Mutating a nanobody against a cyanobacterial DUF2007 protein

The surface this nanobody covers is made of two helical stretches, the start of an adjoining loop and an acidic tail. It belongs to a DUF2007 domain-containing protein from Cyanophyceae, and the sequence shown may be just one domain of that protein. All structures and binding effects described here are inferred by computation, and none has been measured.

Target sequence: MTWTTIRTTKARWEAEFMGQLLESHSIPNRVLSIGLGIYCGQGSQAALQVRSQDQWTARLLLSPQEDD

Starting nanobody: EVQLVESGGGLVQPGGSLRLSCTTSTSISSFNTVGWYRQAPGKQRELVASIIRVGITNYADSMKGRFTISRDNARNTVFLEMNNLTTEDTAVYYCNAVRIYSSGGFGDYWGQGTQVTVSS

The two are predicted to dock like this:
């Protein structure tokens, strides 16, 4: 299996936004929920995954900036 | 606040060329991506071209060979050079920039758009 987690987020919608950004740059990706979201009513943490061959480009694209 | 201002749109004949400019109010190198989208009447907004901070470019398949994205970091400007235009390229062209923060948030910024019309 060649999928690699490149980012974890506190909420699923954050990973989905980043996934849409990757998709617009032709990088296949998937978002997997992790943690206890079913029982706690809070947003679930999520993992954003890409194929191993795409991980460097995806990490560069998603490199975070300091807040202004 | 982040502002994006597009310019360079207009009316051209088929086969003509235009260069669009997008100037940002902050350092262009601070954005994870800067790029161009377009929206024709009755169609969904679509990616035209983008450039990420390290300089890697991406183009929609239909624009390859005709359009070129570039940037000038000193002037905080991204360009889209469009050649061999056809009536199917008629649309409003939007500049977009995305910044991803280490705090977990992101900014998704859009300009007001510039009209490109290709008509004989």
């Amino acid at each position: 299996m060649t999928w690699t987690t490149i980012r974890t987020t506190k909420a699923r919608w954050e990973a989905e936004f980043m996934g849409q950004l990757l998709e617009s740059h032709s990088i296949p990706n998937r978002v997997l929920s992790i943690g206890l979201g079913i029982y706690c009513g809070q947003g679930s943490q999520a993992a954003l995954q890409v194929r191993s061959q795409d991980q460097w480009t995806a990490r560069l694209l998603l490199s975070p900036q300091e807040d202004d | 606040e982040v502002q994006l201002v597009e310019s360079g749109g207009g009316l051209v004949q088929p086969g003509g060329s235009l260069r669009l400019s997008c100037t940002t109010s902050t350092s262009i190198s601070s954005f994870n991506t800067v790029g161009w989208y377009r929206q024709a009447p009755g169609k969904q907004r679509e990616l035209v071209a983008s450039i990420i901070r390290v300089g890697i470019t991406n183009y929609a398949d239909s624009m390859k060979g005709r359009f070129t994205i570039s940037r000038d970091n000193a002037r905080n400007t991204v360009f889209l050079e469009m050649n061999n235009l056809t009536t199917e390229d008629t649309a409003v062209y939007y500049c977009n920039a995305v910044r991803i923060y280490s705090s977990g948030g992101f900014g998704d910024y859009w300009g007001q758009g510039t009209q490109v019309t290709v008509s004989s």

Numbering runs sequentially along each chain, without an antibody numbering scheme. One helical stretch of the target presents W13, E14, F17, M18, L21, E23, S24 and H25, followed by loop residue S26. The other presents T57, L60, L61 and L62 and leads into tail residues S63 to D67. The binder's three recognition loops are called CDR1, CDR2 and CDR3. Each step makes a mutation in the best design so far and is judged against that design.

Step 1. What happens with I to M at position 52, where the binder's CDR2 rests against target L61? Result: The mutation is predicted to improve binding and is carried forward. M52 touches target L60 as well as L61, probably because the longer, more flexible methionine can spread across both leucines.

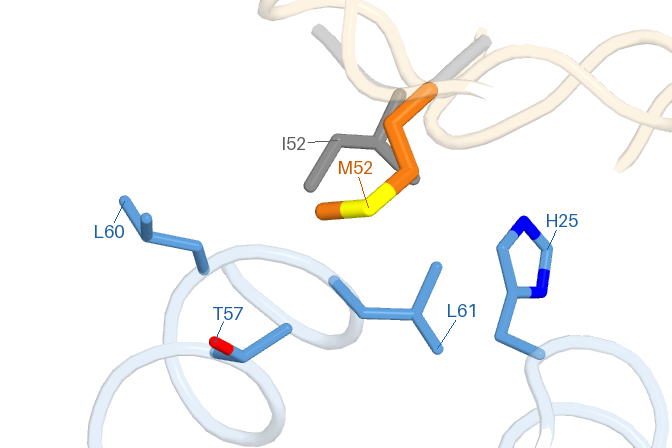
I to M at position 52, with the old side chain in gray, the new one in orange and target H25, T57, L60 and L61 in blue. Throughout, dashed lines are the polar contacts of just the one model drawn; only those that persist from model to model count as bonds in the text.

Step 2. Binder S102, in CDR3, only grazes target P64 and Q65. What does S to R at position 102 do? Result: It is predicted to be neutral, so serine stays. R102 forms a backbone-to-backbone hydrogen bond with target Q65 and a salt bridge with E66. These contacts look favorable and do not explain the lack of a gain.

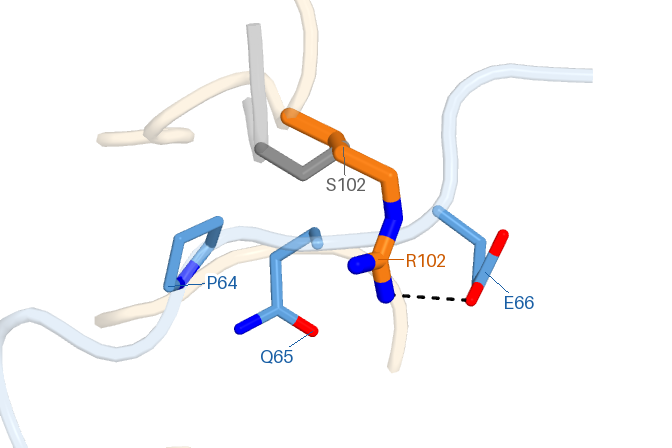
S to R at position 102, beside target P64, Q65 and E66.

Step 3. Binder S50, in CDR2, lies against target H25 and hydrogen-bonds to it. How does S to Y at position 50 fare? Result: Predicted affinity decreases sharply, and the mutation is dropped. The binder can no longer be placed reliably on the target. A tyrosine ring is probably too large for the space that serine occupies beside the histidine.

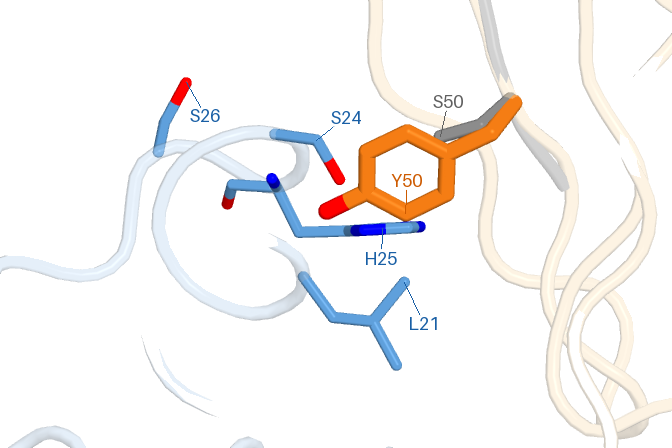
S to Y at position 50, overlaid on the earlier design's pose, with target L21, S24, H25 and S26.

Step 4. In CDR1, binder N32 hydrogen-bonds to target Q65 and to the backbone of L61 and S63. What follows from N to L at position 32? Result: There is a large predicted loss, and asparagine is retained. The variant has no dependable bound arrangement. Leucine is similar in size but lacks the amide, so it probably leaves the target's backbone groups without a partner.

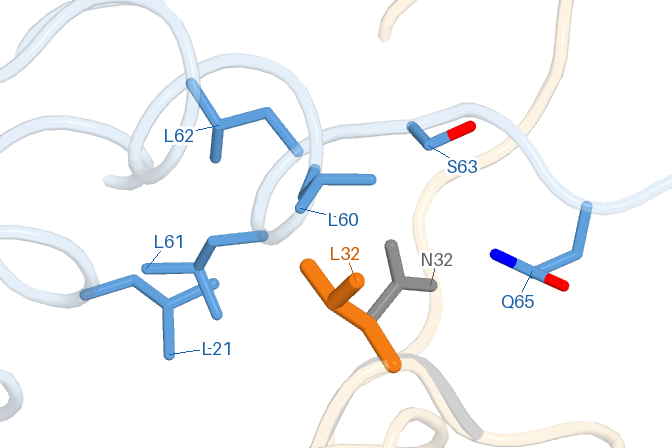
N to L at position 32, overlaid on the earlier design's pose, near target L61, L62, S63 and Q65.

Step 5. What about R to H at position 53, a CDR2 residue that leans on target Q65 and hydrogen-bonds to it? Result: Predicted affinity is about the same, and arginine stays. H53 still touches target Q65 but makes no hydrogen bond, which suggests that this bond contributes little.

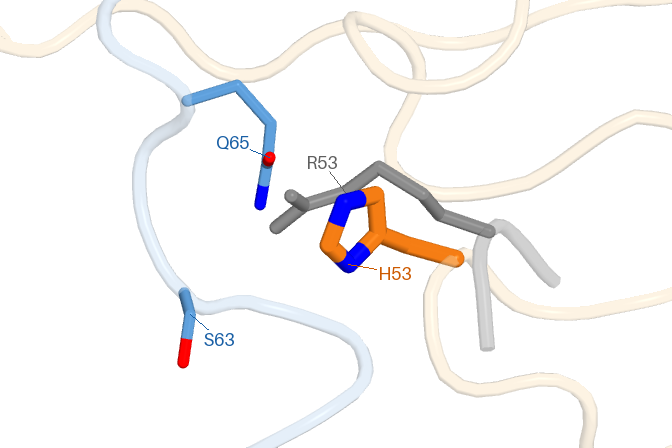
R to H at position 53, with target S63 and Q65.

Step 6. Binder I100, in CDR3, nestles against target L62 and P64, and its backbone hydrogen-bonds to that of Q65. What is the effect of I to P at position 100? Result: The mutation is predicted to impair binding and is discarded. Its placement is too uncertain for contacts to be assigned. Proline constrains the backbone and has no amide hydrogen, so it may disturb the pairing with the tail while giving up isoleucine's hydrophobic reach.

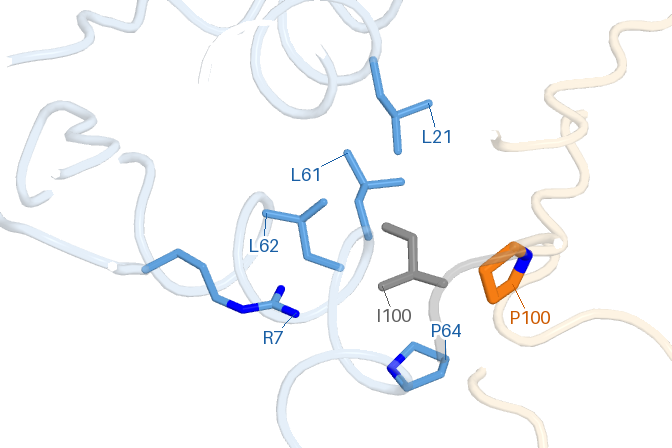
I to P at position 100, near target L21, L61, L62 and P64.

Step 7. How does I to D at position 100 affect the same site, where isoleucine meets target L62, P64 and the Q65 backbone? Result: It is predicted to be strongly deleterious, and isoleucine remains. No trustworthy model of the complex emerges. Burying a charge among nonpolar residues is probably costly, and both replacements point to a need for a hydrophobic side chain of some length.

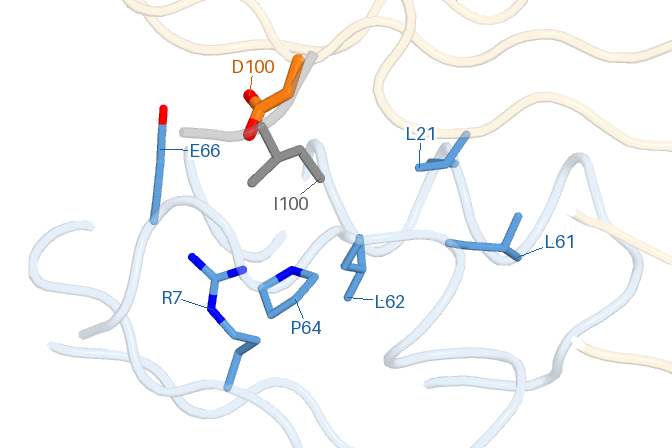
I to D at position 100, near target L21, L61, L62, P64 and E66.

Step 8. Binder S30, in CDR1, makes only glancing contact with target Q65. What comes of S to V at position 30? Result: The change is predicted to be neutral and is not kept. V30 is just as marginal to target Q65, so this position probably lies too near the rim for the swap to matter.

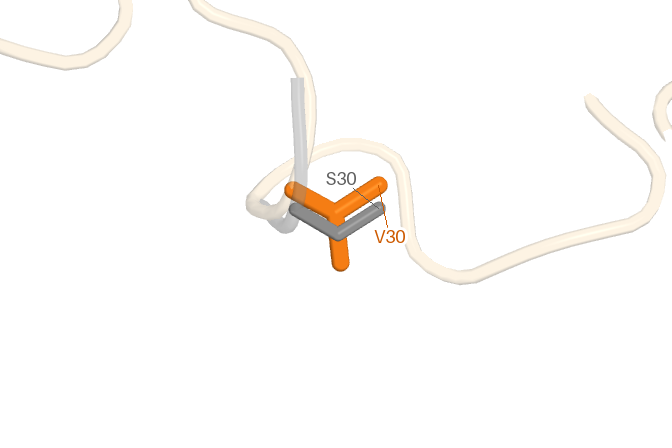
S to V at position 30, with no target residue near enough to be drawn.

Step 9. Binder V98, in CDR3, sits against target F17 and L21. What does V to W at position 98 bring? Result: There is no clear predicted gain or loss, so valine stays. W98 keeps those partners and also reaches target M18 and L62. Elsewhere, binder Y37 meets target S24 and binder L47 meets target H25, while binder T33 loses touch with H25 and binder N58 loses its hydrogen bond to the S24 backbone. The large ring seems to shift the binder, trading some contacts for others.

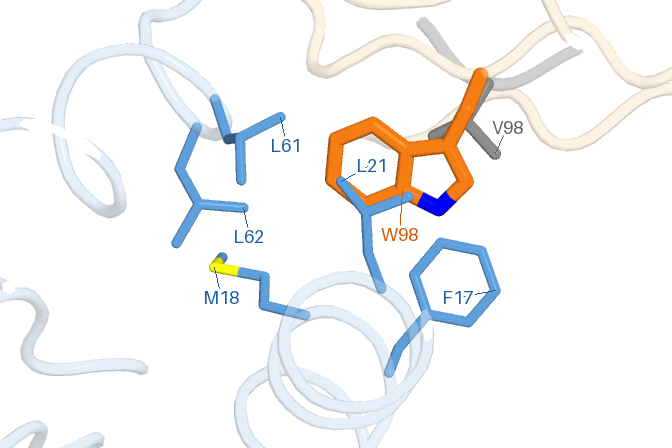
V to W at position 98, among target F17, M18, L21, L61 and L62.

Step 10. Binder Y101, in CDR3, merely brushes target R7, P64, Q65 and D67. How does Y to H at position 101 turn out? Result: Predicted binding is essentially unchanged, and the mutation is set aside. H101 contacts target D67 and hydrogen-bonds to it, while binder F106 gains contact with target E14 and M18. Why these additions bring no benefit is unclear.

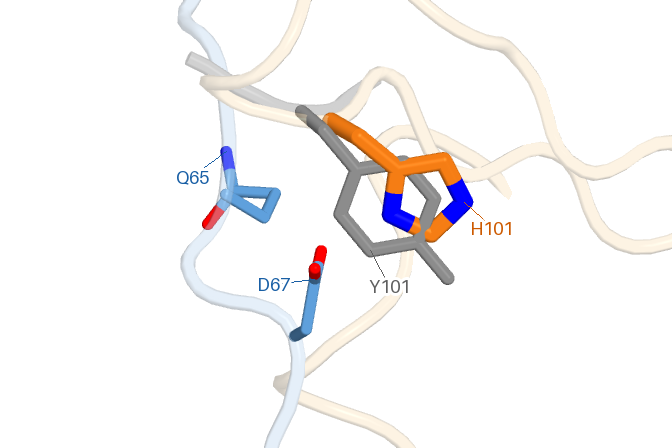
Y to H at position 101, beside target Q65 and D67.

Step 11. What of Y to E at position 101, replacing the same tyrosine that skims target R7 and the tail? Result: This is also predicted to be neutral, and the best design so far stands. E101 lies near the like charge of target D67, while binder T33 gains contact with target L21 and binder F106 with target E14 and M18. Repulsion and added packing may cancel out.

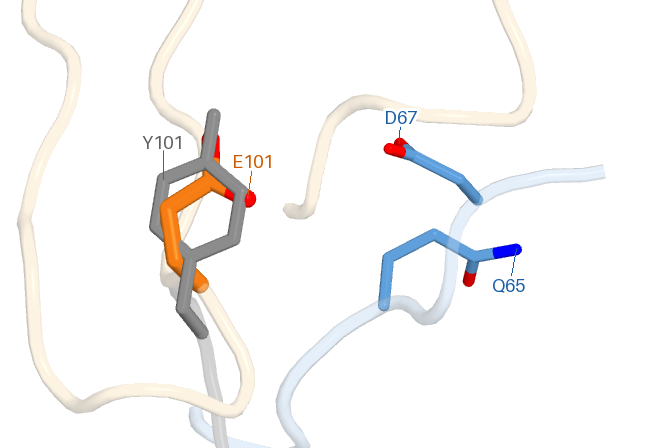
Y to E at position 101, beside target Q65 and D67.

Step 12. What happens with S to R at position 50, where the CDR2 serine touches and hydrogen-bonds to target H25? Result: The mutation is predicted to diminish binding greatly and is rejected. How the variant would sit on the target is unresolved. Arginine and tyrosine differ in chemistry but are both bulky, so lack of room is the likeliest shared cause.

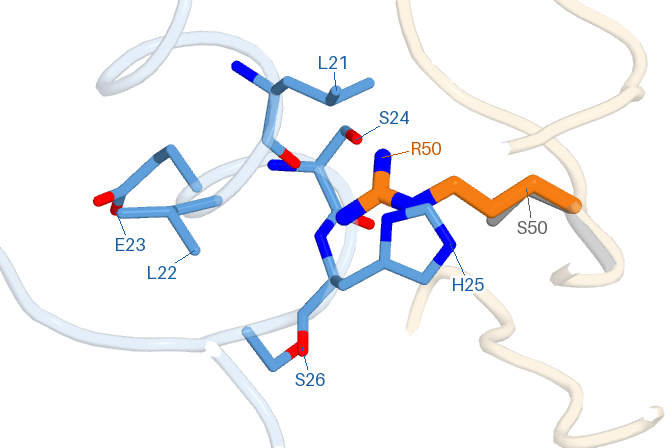
S to R at position 50, overlaid on the earlier design's pose, with target L21 through S26.

Step 13. Binder Y101 has only faint contact with target R7, P64, Q65 and D67. What does Y to S at position 101 do? Result: Predicted affinity increases, making this the best design so far. S101 itself hardly meets the tail, but binder R99 gains a salt bridge to target D67, binder S102 a hydrogen bond to target E66, and binder T33 contact with target L21. Serine is smaller than tyrosine, histidine or glutamate, and may give its neighbors room to settle against the tail.

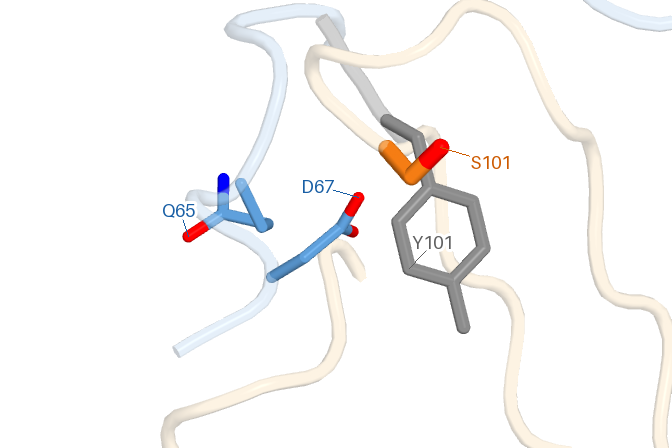
Y to S at position 101, beside target Q65 and D67.

Step 14. Binder D108, in CDR3, lies against target F17. How does D to L at position 108 fare? Result: It is predicted to impair binding severely, so aspartate is kept. The modelled complex becomes unreliable. Leucine would seem a natural partner for phenylalanine, so the contact does not explain the loss; the aspartate may instead help to shape CDR3.

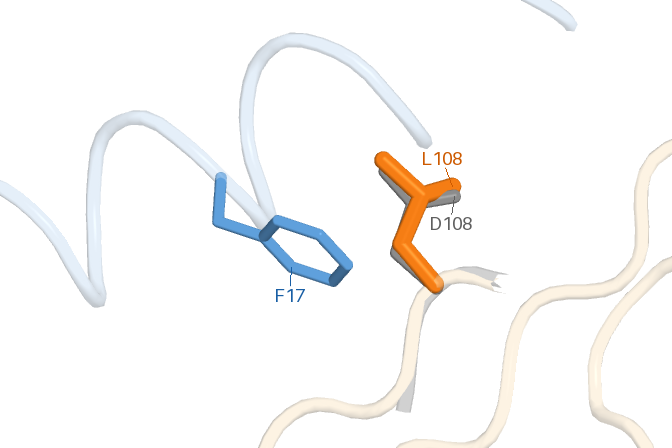
D to L at position 108, overlaid on the earlier design's pose, next to target F17.

Step 15. The ring of binder F106, in CDR3, covers target W13, E14, F17 and M18. What follows from F to V at position 106? Result: The outcome is a predicted loss, and phenylalanine stays. V106 reaches only target F17. Binder T33 also parts from target L21, and hydrogen bonds disappear between binder N58 and target S26 and between binder S102 and target E66. Valine is probably too short to span this face of the helix.

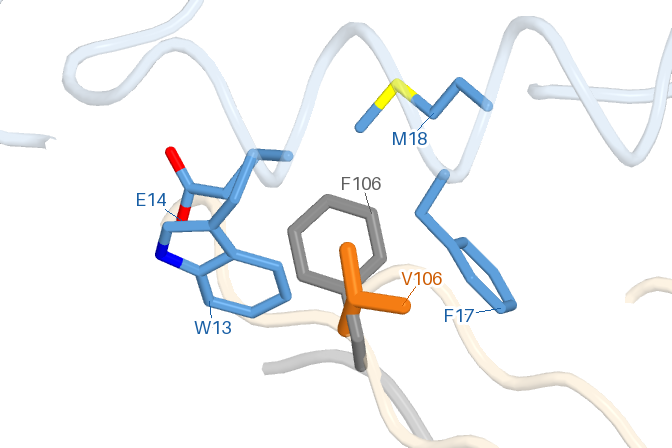
F to V at position 106, with target W13, E14, F17 and M18.

Step 16. Binder S102 now touches and hydrogen-bonds to target E66, and its backbone pairs with that of Q65. What does S to R at position 102 do in this setting? Result: It is predicted to boost binding and is carried forward. R102 keeps the backbone bond and forms a salt bridge with target E66. Binder M52 gains contact with target T57, although binder R99 loses its salt bridge to target D67. The only sequence difference from step 2 is serine at binder position 101, which may let the loop make better use of the charge pair.

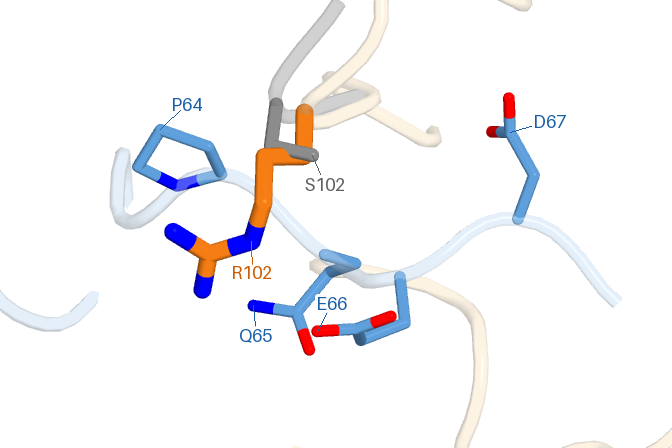
S to R at position 102, alongside target P64, Q65, E66 and D67.

Step 17. What is the effect of F to A at position 106, where the binder's ring spans target W13, E14, F17 and M18? Result: Predicted affinity decreases steeply, and the mutation is dropped. A106 touches only target F17. Binder R102 loses its backbone bond to target Q65 and its salt bridge to E66, and binder S103 loses a hydrogen bond to target D67. The predicted loss grows from valine to alanine, suggesting that bulk here both covers the helix and steadies CDR3 against the tail.

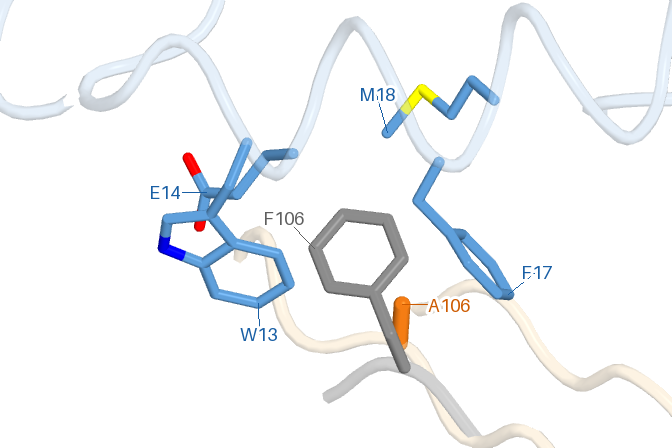
F to A at position 106, with target W13, E14, F17 and M18.

Step 18. Binder N32 hydrogen-bonds to the backbone of target L61 and S63. How does N to R at position 32 turn out? Result: It is predicted to be highly deleterious, and asparagine stays. The variant's position on the target is left in doubt. Arginine can donate hydrogen bonds but is much longer, so this step and the leucine one suggest that the site needs both polarity and a compact shape.

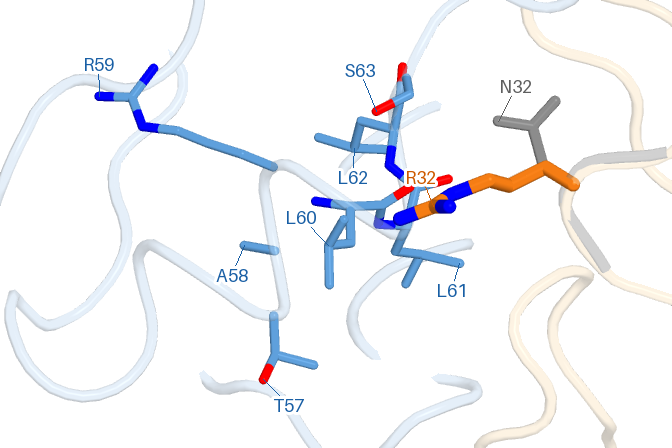
N to R at position 32, overlaid on the earlier design's pose, with target T57 through S63.

Step 19. Binder T33, in CDR1, currently rests against target L21. What comes of T to S at position 33? Result: The mutation is predicted to be beneficial and is kept. S33 lies against target H25 and hydrogen-bonds to it. Binder S50 adds a hydrogen bond to the backbone of target S24, and binder R99 regains its salt bridge with target D67. Removing threonine's methyl group probably lets the hydroxyl turn toward the histidine.

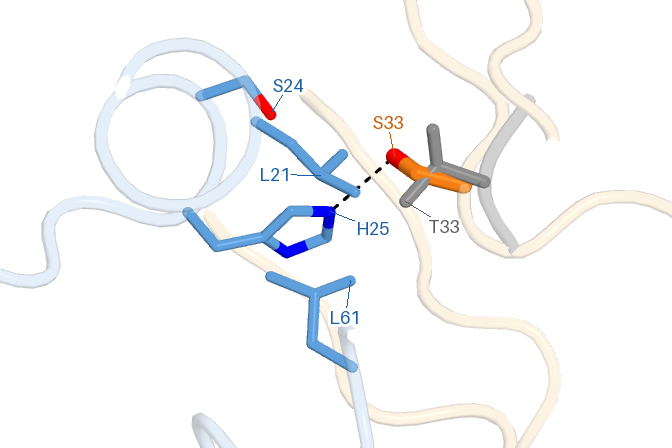
T to S at position 33, among target L21, S24, H25 and L61.

The best design overall combines T to S at position 33, I to M at position 52, Y to S at position 101 and S to R at position 102. It is predicted to bind far better than the starting nanobody, and its interface is modelled with confidence.

Final nanobody: EVQLVESGGGLVQPGGSLRLSCTTSTSISSFNSVGWYRQAPGKQRELVASIMRVGITNYADSMKGRFTISRDNARNTVFLEMNNLTTEDTAVYYCNAVRISRSGGFGDYWGQGTQVTVSS

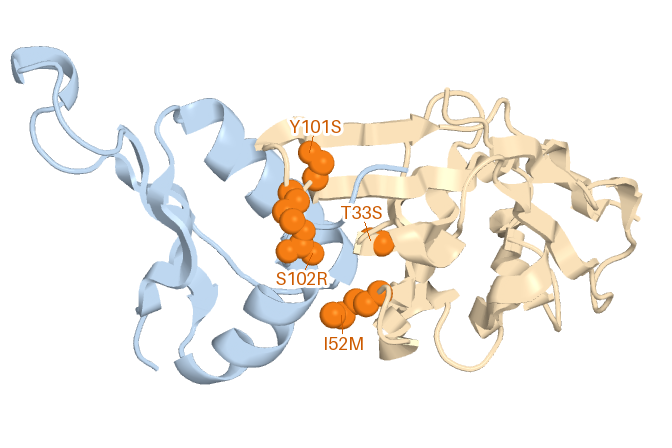
The whole final complex, with the target in pale blue, the binder in pale orange and the side chains that differ from the start as orange spheres.

What does this target want from a binder? Over the helices, the predictions favor hydrophobic side chains of sufficient reach. These are a large ring at binder position 106 for target W13, E14, F17 and M18, isoleucine at 100 for target M18 and L62, and a flexible methionine at 52 for target H25, T57, L60 and L61. Valine at 98 suffices for target F17 and L21.

Around target S24 and H25, the predictions favor small hydroxyl-bearing residues, namely serine at binder positions 33 and 50, with binder N58 hydrogen-bonding nearby. Asparagine at 32 suits the target backbone where the helix gives way to the tail. Along the tail, the favored CDR3 pairs its backbone with target Q65 and offers arginines at 99 and 102 to target D67 and E66, with the benefit at 102 appearing only once 101 is serine.

The predictions argue against bulk at binder position 50, leucine or arginine at 32, proline or aspartate at 100, a small side chain at 106, and leucine in place of aspartate at 108. The swaps tried at 30, 53 and 98 make little predicted difference, and added contacts alone do not reliably bring a predicted gain.